The target was a bacterial response regulator, a type of protein that relays signals in two-component systems.

Target sequence: MRVFIVEDSEVVRERLITMLSEIKGVEIVGEAENTVEAIKAIREQRPIVVILDLRLTAGNGIEVLKGLRQEQIPAMVIVLTNYPYPQYRKRCMDLGADYFFDKSTGFEKVSQVLKQLIRNS

Starting minibinder sequence: HSGLSRRERALAIAIQDFISYLRYRYPDAVRGMSDEQLRRILEELLEEENPSASELEGIQRYLFDPEMASEEAARRARRIVERVLERVRAQ

The target's site comprised a loop from Leu54 to Asn60, a loop at Tyr83, and neighboring helices bearing Thr35, Val36, Ile62, Glu63, Lys66, Gln87, Tyr88, Arg91 and Leu95. All structures and outcomes here were computed, and none was tested experimentally. Each variant was built on the best binder so far, the template.

## Variant 1

The binder's mutations were glutamine 60 to tryptophan, aspartate 65 to tyrosine and glutamate 67 to tryptophan. The starting design had no reliable pose, so their original contacts were unknown. The predicted interaction suffered. The variant also lacked a dependable pose, leaving no contacts to explain the decline.

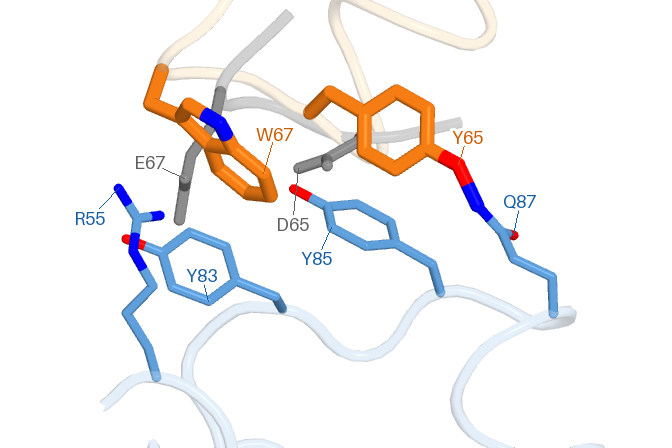
Aspartate 65 to tyrosine and glutamate 67 to tryptophan near the target's Arg55, Tyr83 and Gln87, with the old binder overlaid on the new pose (old side chains gray, new orange, target blue). The close-ups each come from a single predicted structure, whose polar contacts are dashed; the text goes by what most predictions agree on, which may be fewer bonds.

## Variant 2

Methionine 68, a binder loop residue with no assignable contacts, went to leucine. Following this mutation, predicted binding was enhanced, and the variant became the template. Leu68 lay against the target's Tyr88 and Arg91. Its branched, less flexible side chain probably settled better on the ring and the arginine's aliphatic stem.

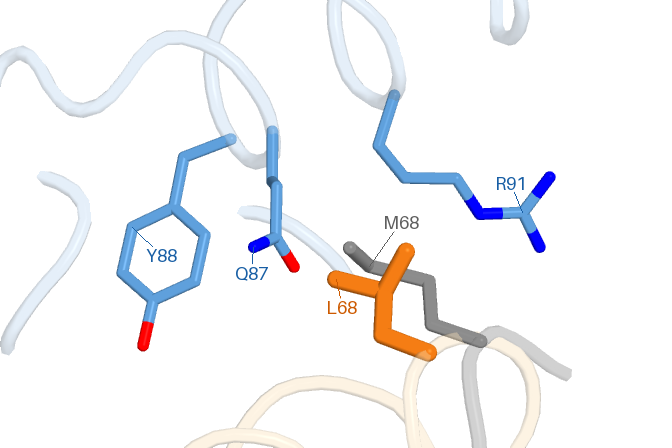
Methionine 68 to leucine, with the target's Gln87, Tyr88 and Arg91.

## Variant 3

This variant combined serine 20 to glycine, phenylalanine 64 to leucine and alanine 77 to valine. Ser20, in helix 1, had hydrogen-bonded to the target backbone at Leu56 and Gly59. Phe64, in helix 4, had contacted the target's Leu54, Ile62 and Tyr88, its backbone bonding to Asn60. Ala77 had no persistent contact.

The variant looked like a much better binder in the prediction and became the template. Gly20 kept only the backbone bond to Gly59, Leu64 kept its bond and packed against Asn60, Ile62 and Tyr88, and Val77 stayed off the interface. The binder's Leu68 reached the target's Gln87, and its Glu67 traded a salt bridge with Arg91 for packing. Leucine may have fitted more comfortably than the rigid ring, but no mutation was isolated.

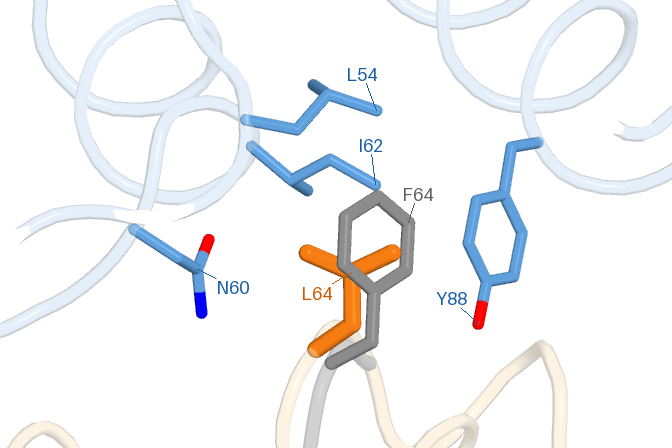
Phenylalanine 64 to leucine, with the target's Leu54, Asn60, Ile62 and Tyr88.

## Variant 4

Leucine 63 went to lysine in helix 4, where its backbone had hydrogen-bonded to the target's Asn60. Predicted affinity decreased sharply, and no reliable pose remained. Lysine could make the same backbone bond, so the contacts did not explain this; perhaps leucine helped hold the binder's helices together.

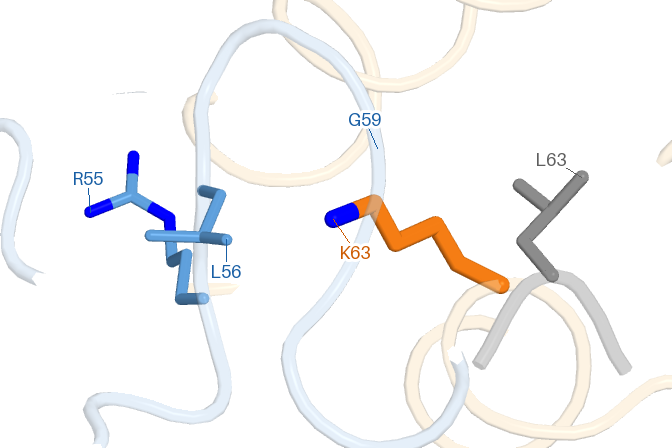
Leucine 63 to lysine, with the target's Arg55, Leu56 and Gly59.

## Variant 5

Next came glycine 20 to tyrosine, arginine 23 to proline and aspartate 65 to phenylalanine. The old residues had, respectively, bonded to the target's Gly59, touched Ala58, and formed salt bridges with Lys66 and Arg91 while resting on Ile62. Binding dropped steeply, per the model, and the pose became uncertain. Crowding at 20, proline disrupting helix 1 and the lost charge were all plausible causes.

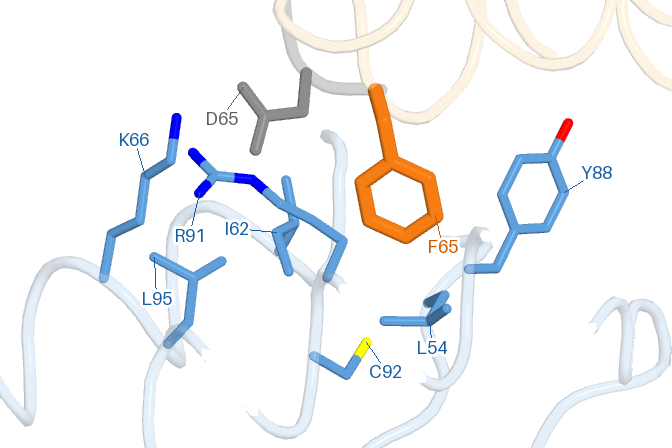
Aspartate 65 to phenylalanine, with the target's Ile62, Lys66 and Arg91.

## Variant 6

Leucine 64 to phenylalanine was paired with aspartate 65 to valine. Leu64 had packed on the target's Asn60, Ile62 and Tyr88, while Asp65 bridged Lys66 and Arg91. This binder was expected to bind far less avidly than the template, and had no trustworthy pose. Phe64 had been compatible with docking earlier, so I suspected the missing carboxylate more.

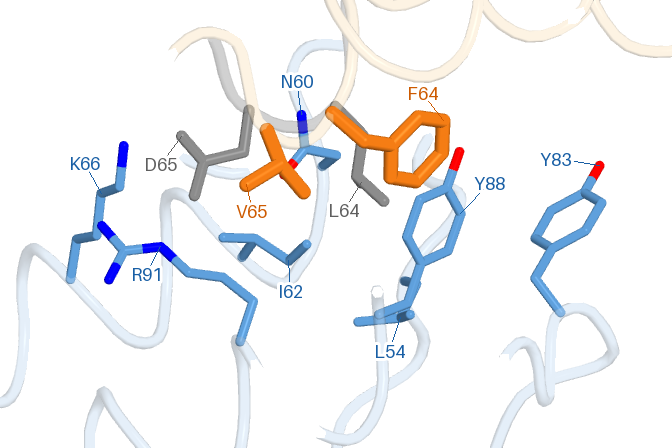
Leucine 64 to phenylalanine and aspartate 65 to valine, with the target's Ile62, Lys66, Tyr88 and Arg91.

## Variant 7

The mutations were leucine 64 to alanine, glutamate 67 to serine and leucine 68 to methionine. Between them, the old residues had covered the target's Asn60, Ile62, Gln87, Tyr88 and Arg91. The modelled interaction suffered badly, with no dependable pose. Shortening two side chains and undoing the helpful mutation at 68 probably cost too much packing.

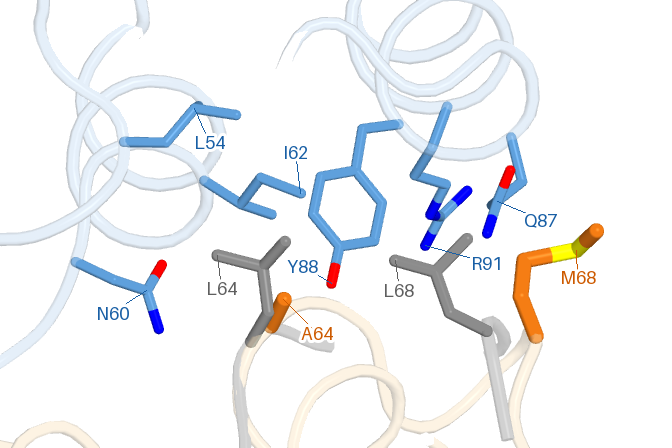
Leucine 64 to alanine and leucine 68 to methionine, overlaid on the template's pose, with the target's Ile62, Tyr88 and Arg91.

## Variant 8

Helix 1 received aspartate 17 to glutamate, arginine 23 to lysine and tyrosine 24 to phenylalanine. Asp17 had paired with the target's Arg55, Arg23 had touched Ala58, and Tyr24 had lain across Thr35, Val36, Gly59 and Glu63. Following these mutations, predicted binding was greatly reduced and the pose became unreliable. All three were conservative, suggesting that exact length or end groups mattered somewhere on this face.

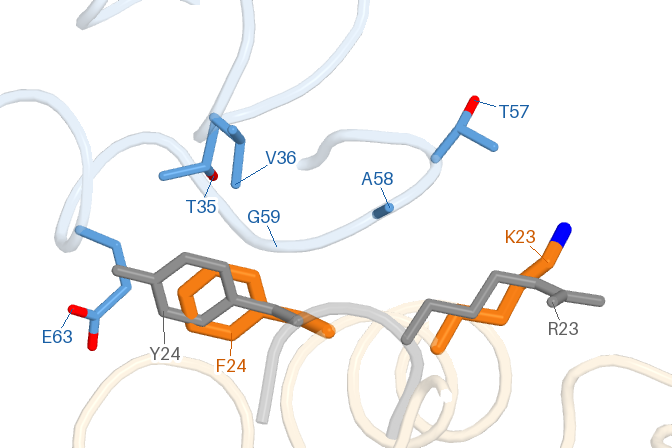
Tyrosine 24 to phenylalanine and arginine 23 to lysine, with the target's Thr35, Val36, Ala58 and Glu63.

## Variant 9

Glycine 20 to serine accompanied leucine 64 to methionine. Gly20 had offered just its backbone to the target's Gly59, and Leu64 had contacted Asn60, Ile62 and Tyr88. The variant looked like a better binder in the model and became the template.

Ser20 added hydrogen bonds to the target backbone at Leu56 and Thr57. Met64 kept leucine's contacts and also reached Leu54 and Arg55. The binder's Arg61 stopped packing on the target's Tyr88, and its Leu68 left Gln87. Either the hydroxyl or methionine's longer reach could have outweighed those losses.

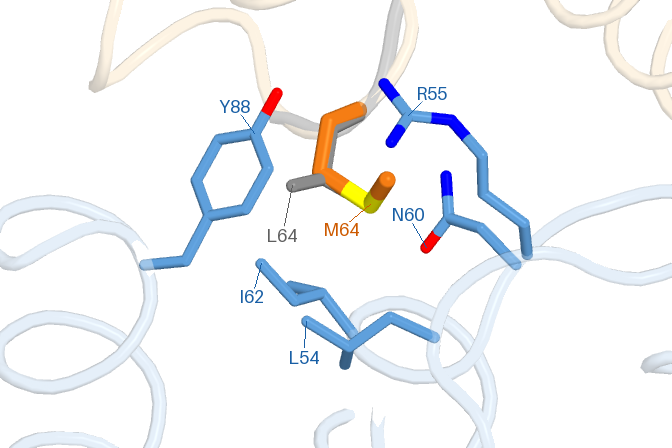
Leucine 64 to methionine, with the target's Leu54, Arg55, Asn60, Ile62 and Tyr88.

## Variant 10

This variant carried serine 20 to alanine, leucine 68 to isoleucine and valine 81 to isoleucine. Ser20 had bonded to the target's Leu56, Thr57 and Gly59, Leu68 had rested on Tyr88 and Arg91, and Val81 had no lasting contact. Computed affinity decreased sharply, leaving no credible pose. Since glycine had served at 20, hydroxyl loss alone seemed insufficient; isoleucine's different branching at 68 may have contributed.

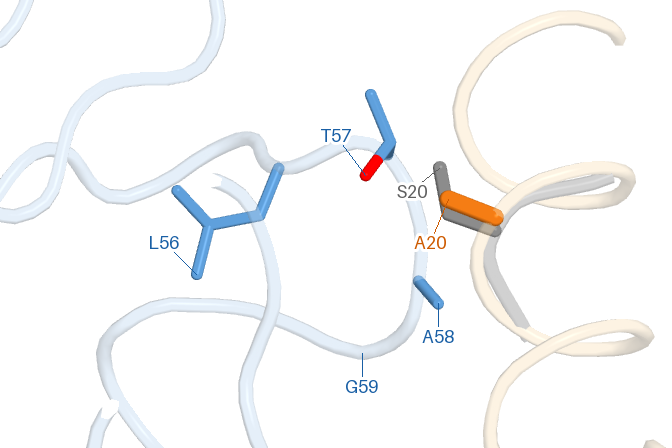
Serine 20 to alanine, overlaid on the template's pose, with the target's Leu56 through Gly59.

## Variant 11

Serine 20 to tyrosine came with arginine 61 to valine and glutamate 67 to aspartate. Ser20 had gripped the target loop, Arg61 had grazed the target's Gln87 and Tyr88, and Glu67 had leaned on Arg91. Binding fell steeply in the prediction, and the pose was indeterminate. Tyrosine was probably too large for so close a backbone approach, though it was never tested alone.

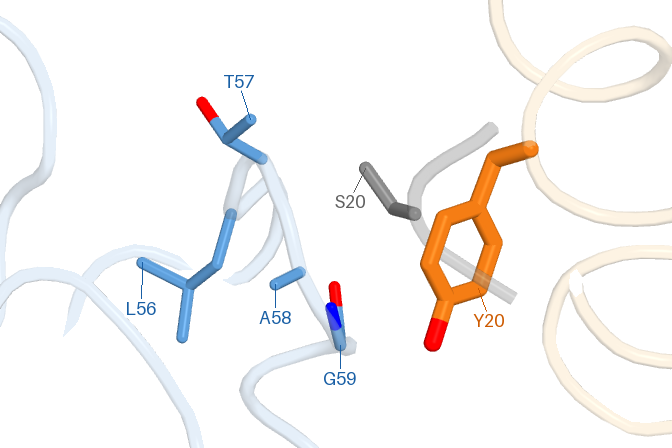
Serine 20 to tyrosine, with the target's Leu56 through Gly59.

## Variant 12

Methionine 64 went to alanine, at a position that had contacted the target's Leu54, Arg55, Asn60, Ile62 and Tyr88. The binder was expected to bind much less avidly, and lost its defined pose. A methyl group presumably could not fill the space that phenylalanine, leucine and methionine had each occupied.

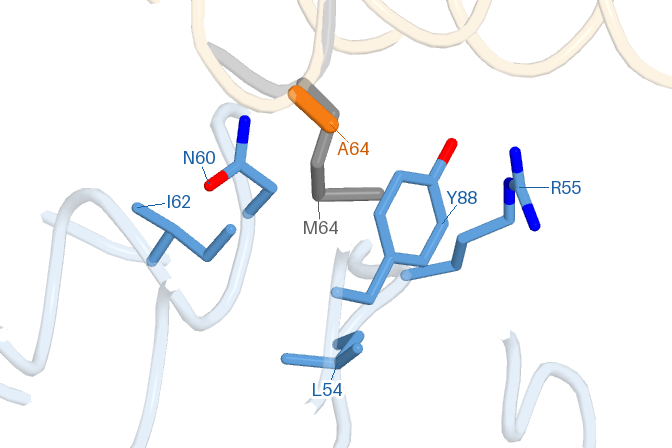
Methionine 64 to alanine, overlaid on the template's pose, with the target's Leu54, Ile62 and Tyr88.

## Variant 13

Aspartate 65, which had touched the target's Ile62 and paired with Lys66 and Arg91, went to arginine. The predicted interaction suffered severely, and no reliable pose emerged. Putting a positive charge beside two others likely turned attraction into repulsion.

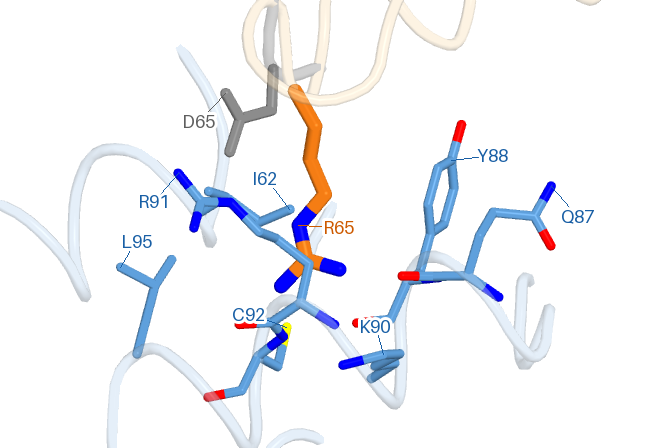
Aspartate 65 to arginine, overlaid on the template's pose, with the target's Ile62 and Arg91.

## Variant 14

Arginine 23 to phenylalanine was combined with tyrosine 24 to methionine. Arg23 had packed on the target's Ala58, and Tyr24 on Thr35, Val36, Gly59 and Glu63. Following these mutations, modelled binding was much reduced, although the binder still docked. Phe23 only brushed Ala58, while Met24 contacted Thr35, Ala58 and Gly59 but missed Val36 and Glu63. The binder's Glu67 regained a salt bridge with the target's Arg91, apparently too little to offset the poorer coverage.

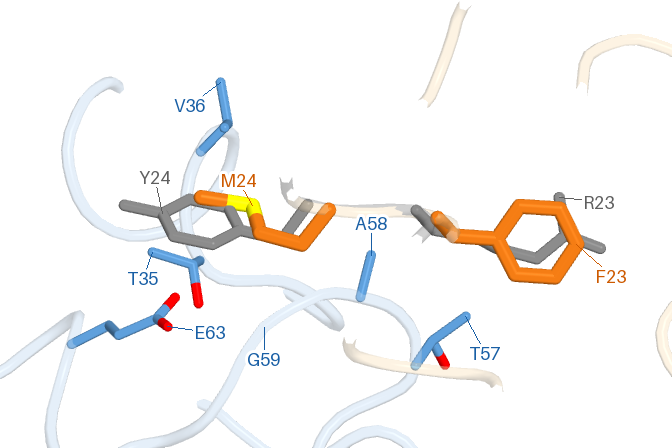
Tyrosine 24 to methionine and arginine 23 to phenylalanine, with the target's Thr35, Val36, Ala58 and Glu63.

## Variant 15

The mutations were aspartate 17 to serine and glutamine 60 to glycine. Asp17 had formed a salt bridge with the target's Arg55, while Gln60 had only skimmed Arg55 and Tyr88. The variant looked like a far worse binder in the model, without a convincing pose. Serine removed the charge pairing, and glycine may have loosened helix 4.

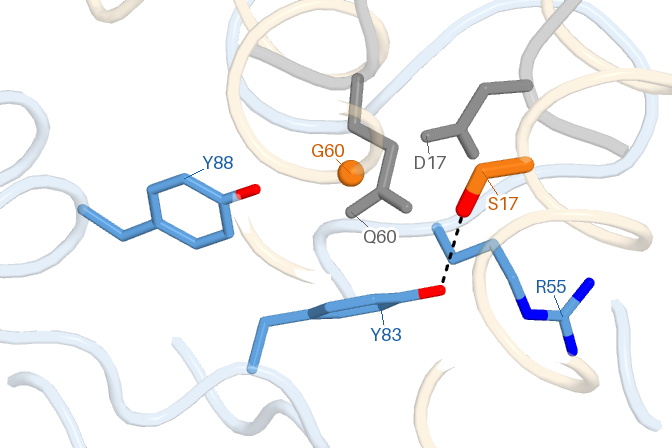
Aspartate 17 to serine and glutamine 60 to glycine, with the target's Arg55, Tyr83 and Tyr88.

## Variant 16

This variant joined arginine 23 to methionine, tyrosine 24 to lysine and methionine 64 to leucine. The old residues had covered, respectively, the target's Ala58, the Thr35 and Val36 patch, and the surface between Leu54 and Tyr88. Predicted affinity decreased greatly, and the pose was unresolved. Leu64 had served in an earlier template, so the helix 1 mutations seemed likelier causes.

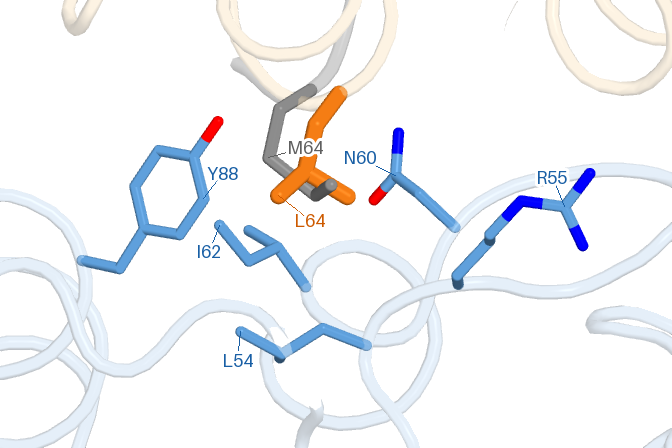
Methionine 64 to leucine, with the target's Leu54, Arg55, Ile62 and Tyr88.

## What the predictions favored

The best design was variant 9, with a confidently modelled interface and far better predicted binding than the start. It retained phenylalanine 64 to methionine, methionine 68 to leucine and alanine 77 to valine.

Final sequence: HSGLSRRERALAIAIQDFISYLRYRYPDAVRGMSDEQLRRILEELLEEENPSASELEGIQRYLMDPELASEEAARRVRRIVERVLERVRAQ

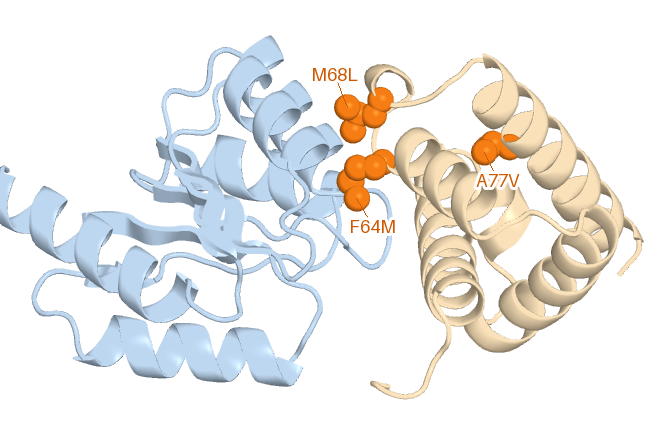
The final complex, with the target pale blue, the binder pale orange and side chains differing from the start as orange spheres.

On binder helix 1, the predictions favored Asp17 opposite the target's Arg55, a small residue at 20 against the loop backbone (serine in the best design), Arg23 on Ala58, and Tyr24 across Thr35, Val36, Gly59 and Glu63. These preferences all came from combined mutations, so they were less certain.

Single mutations gave firmer evidence around helix 4 and the following loop. There the predictions favored leucine over lysine at binder position 63, a sizeable hydrophobic residue at 64 against the target's Leu54, Ile62 and Tyr88, an acid at 65 facing Lys66 and Arg91, and leucine at 68 on Tyr88 and Arg91. The binder's Glu67 also packed on that arginine, but was never varied alone. The models argued against positive charge at 63 or 65 and truncation at 64 and, more tentatively, against bulk at 20, replacing Tyr24 or removing either aspartate.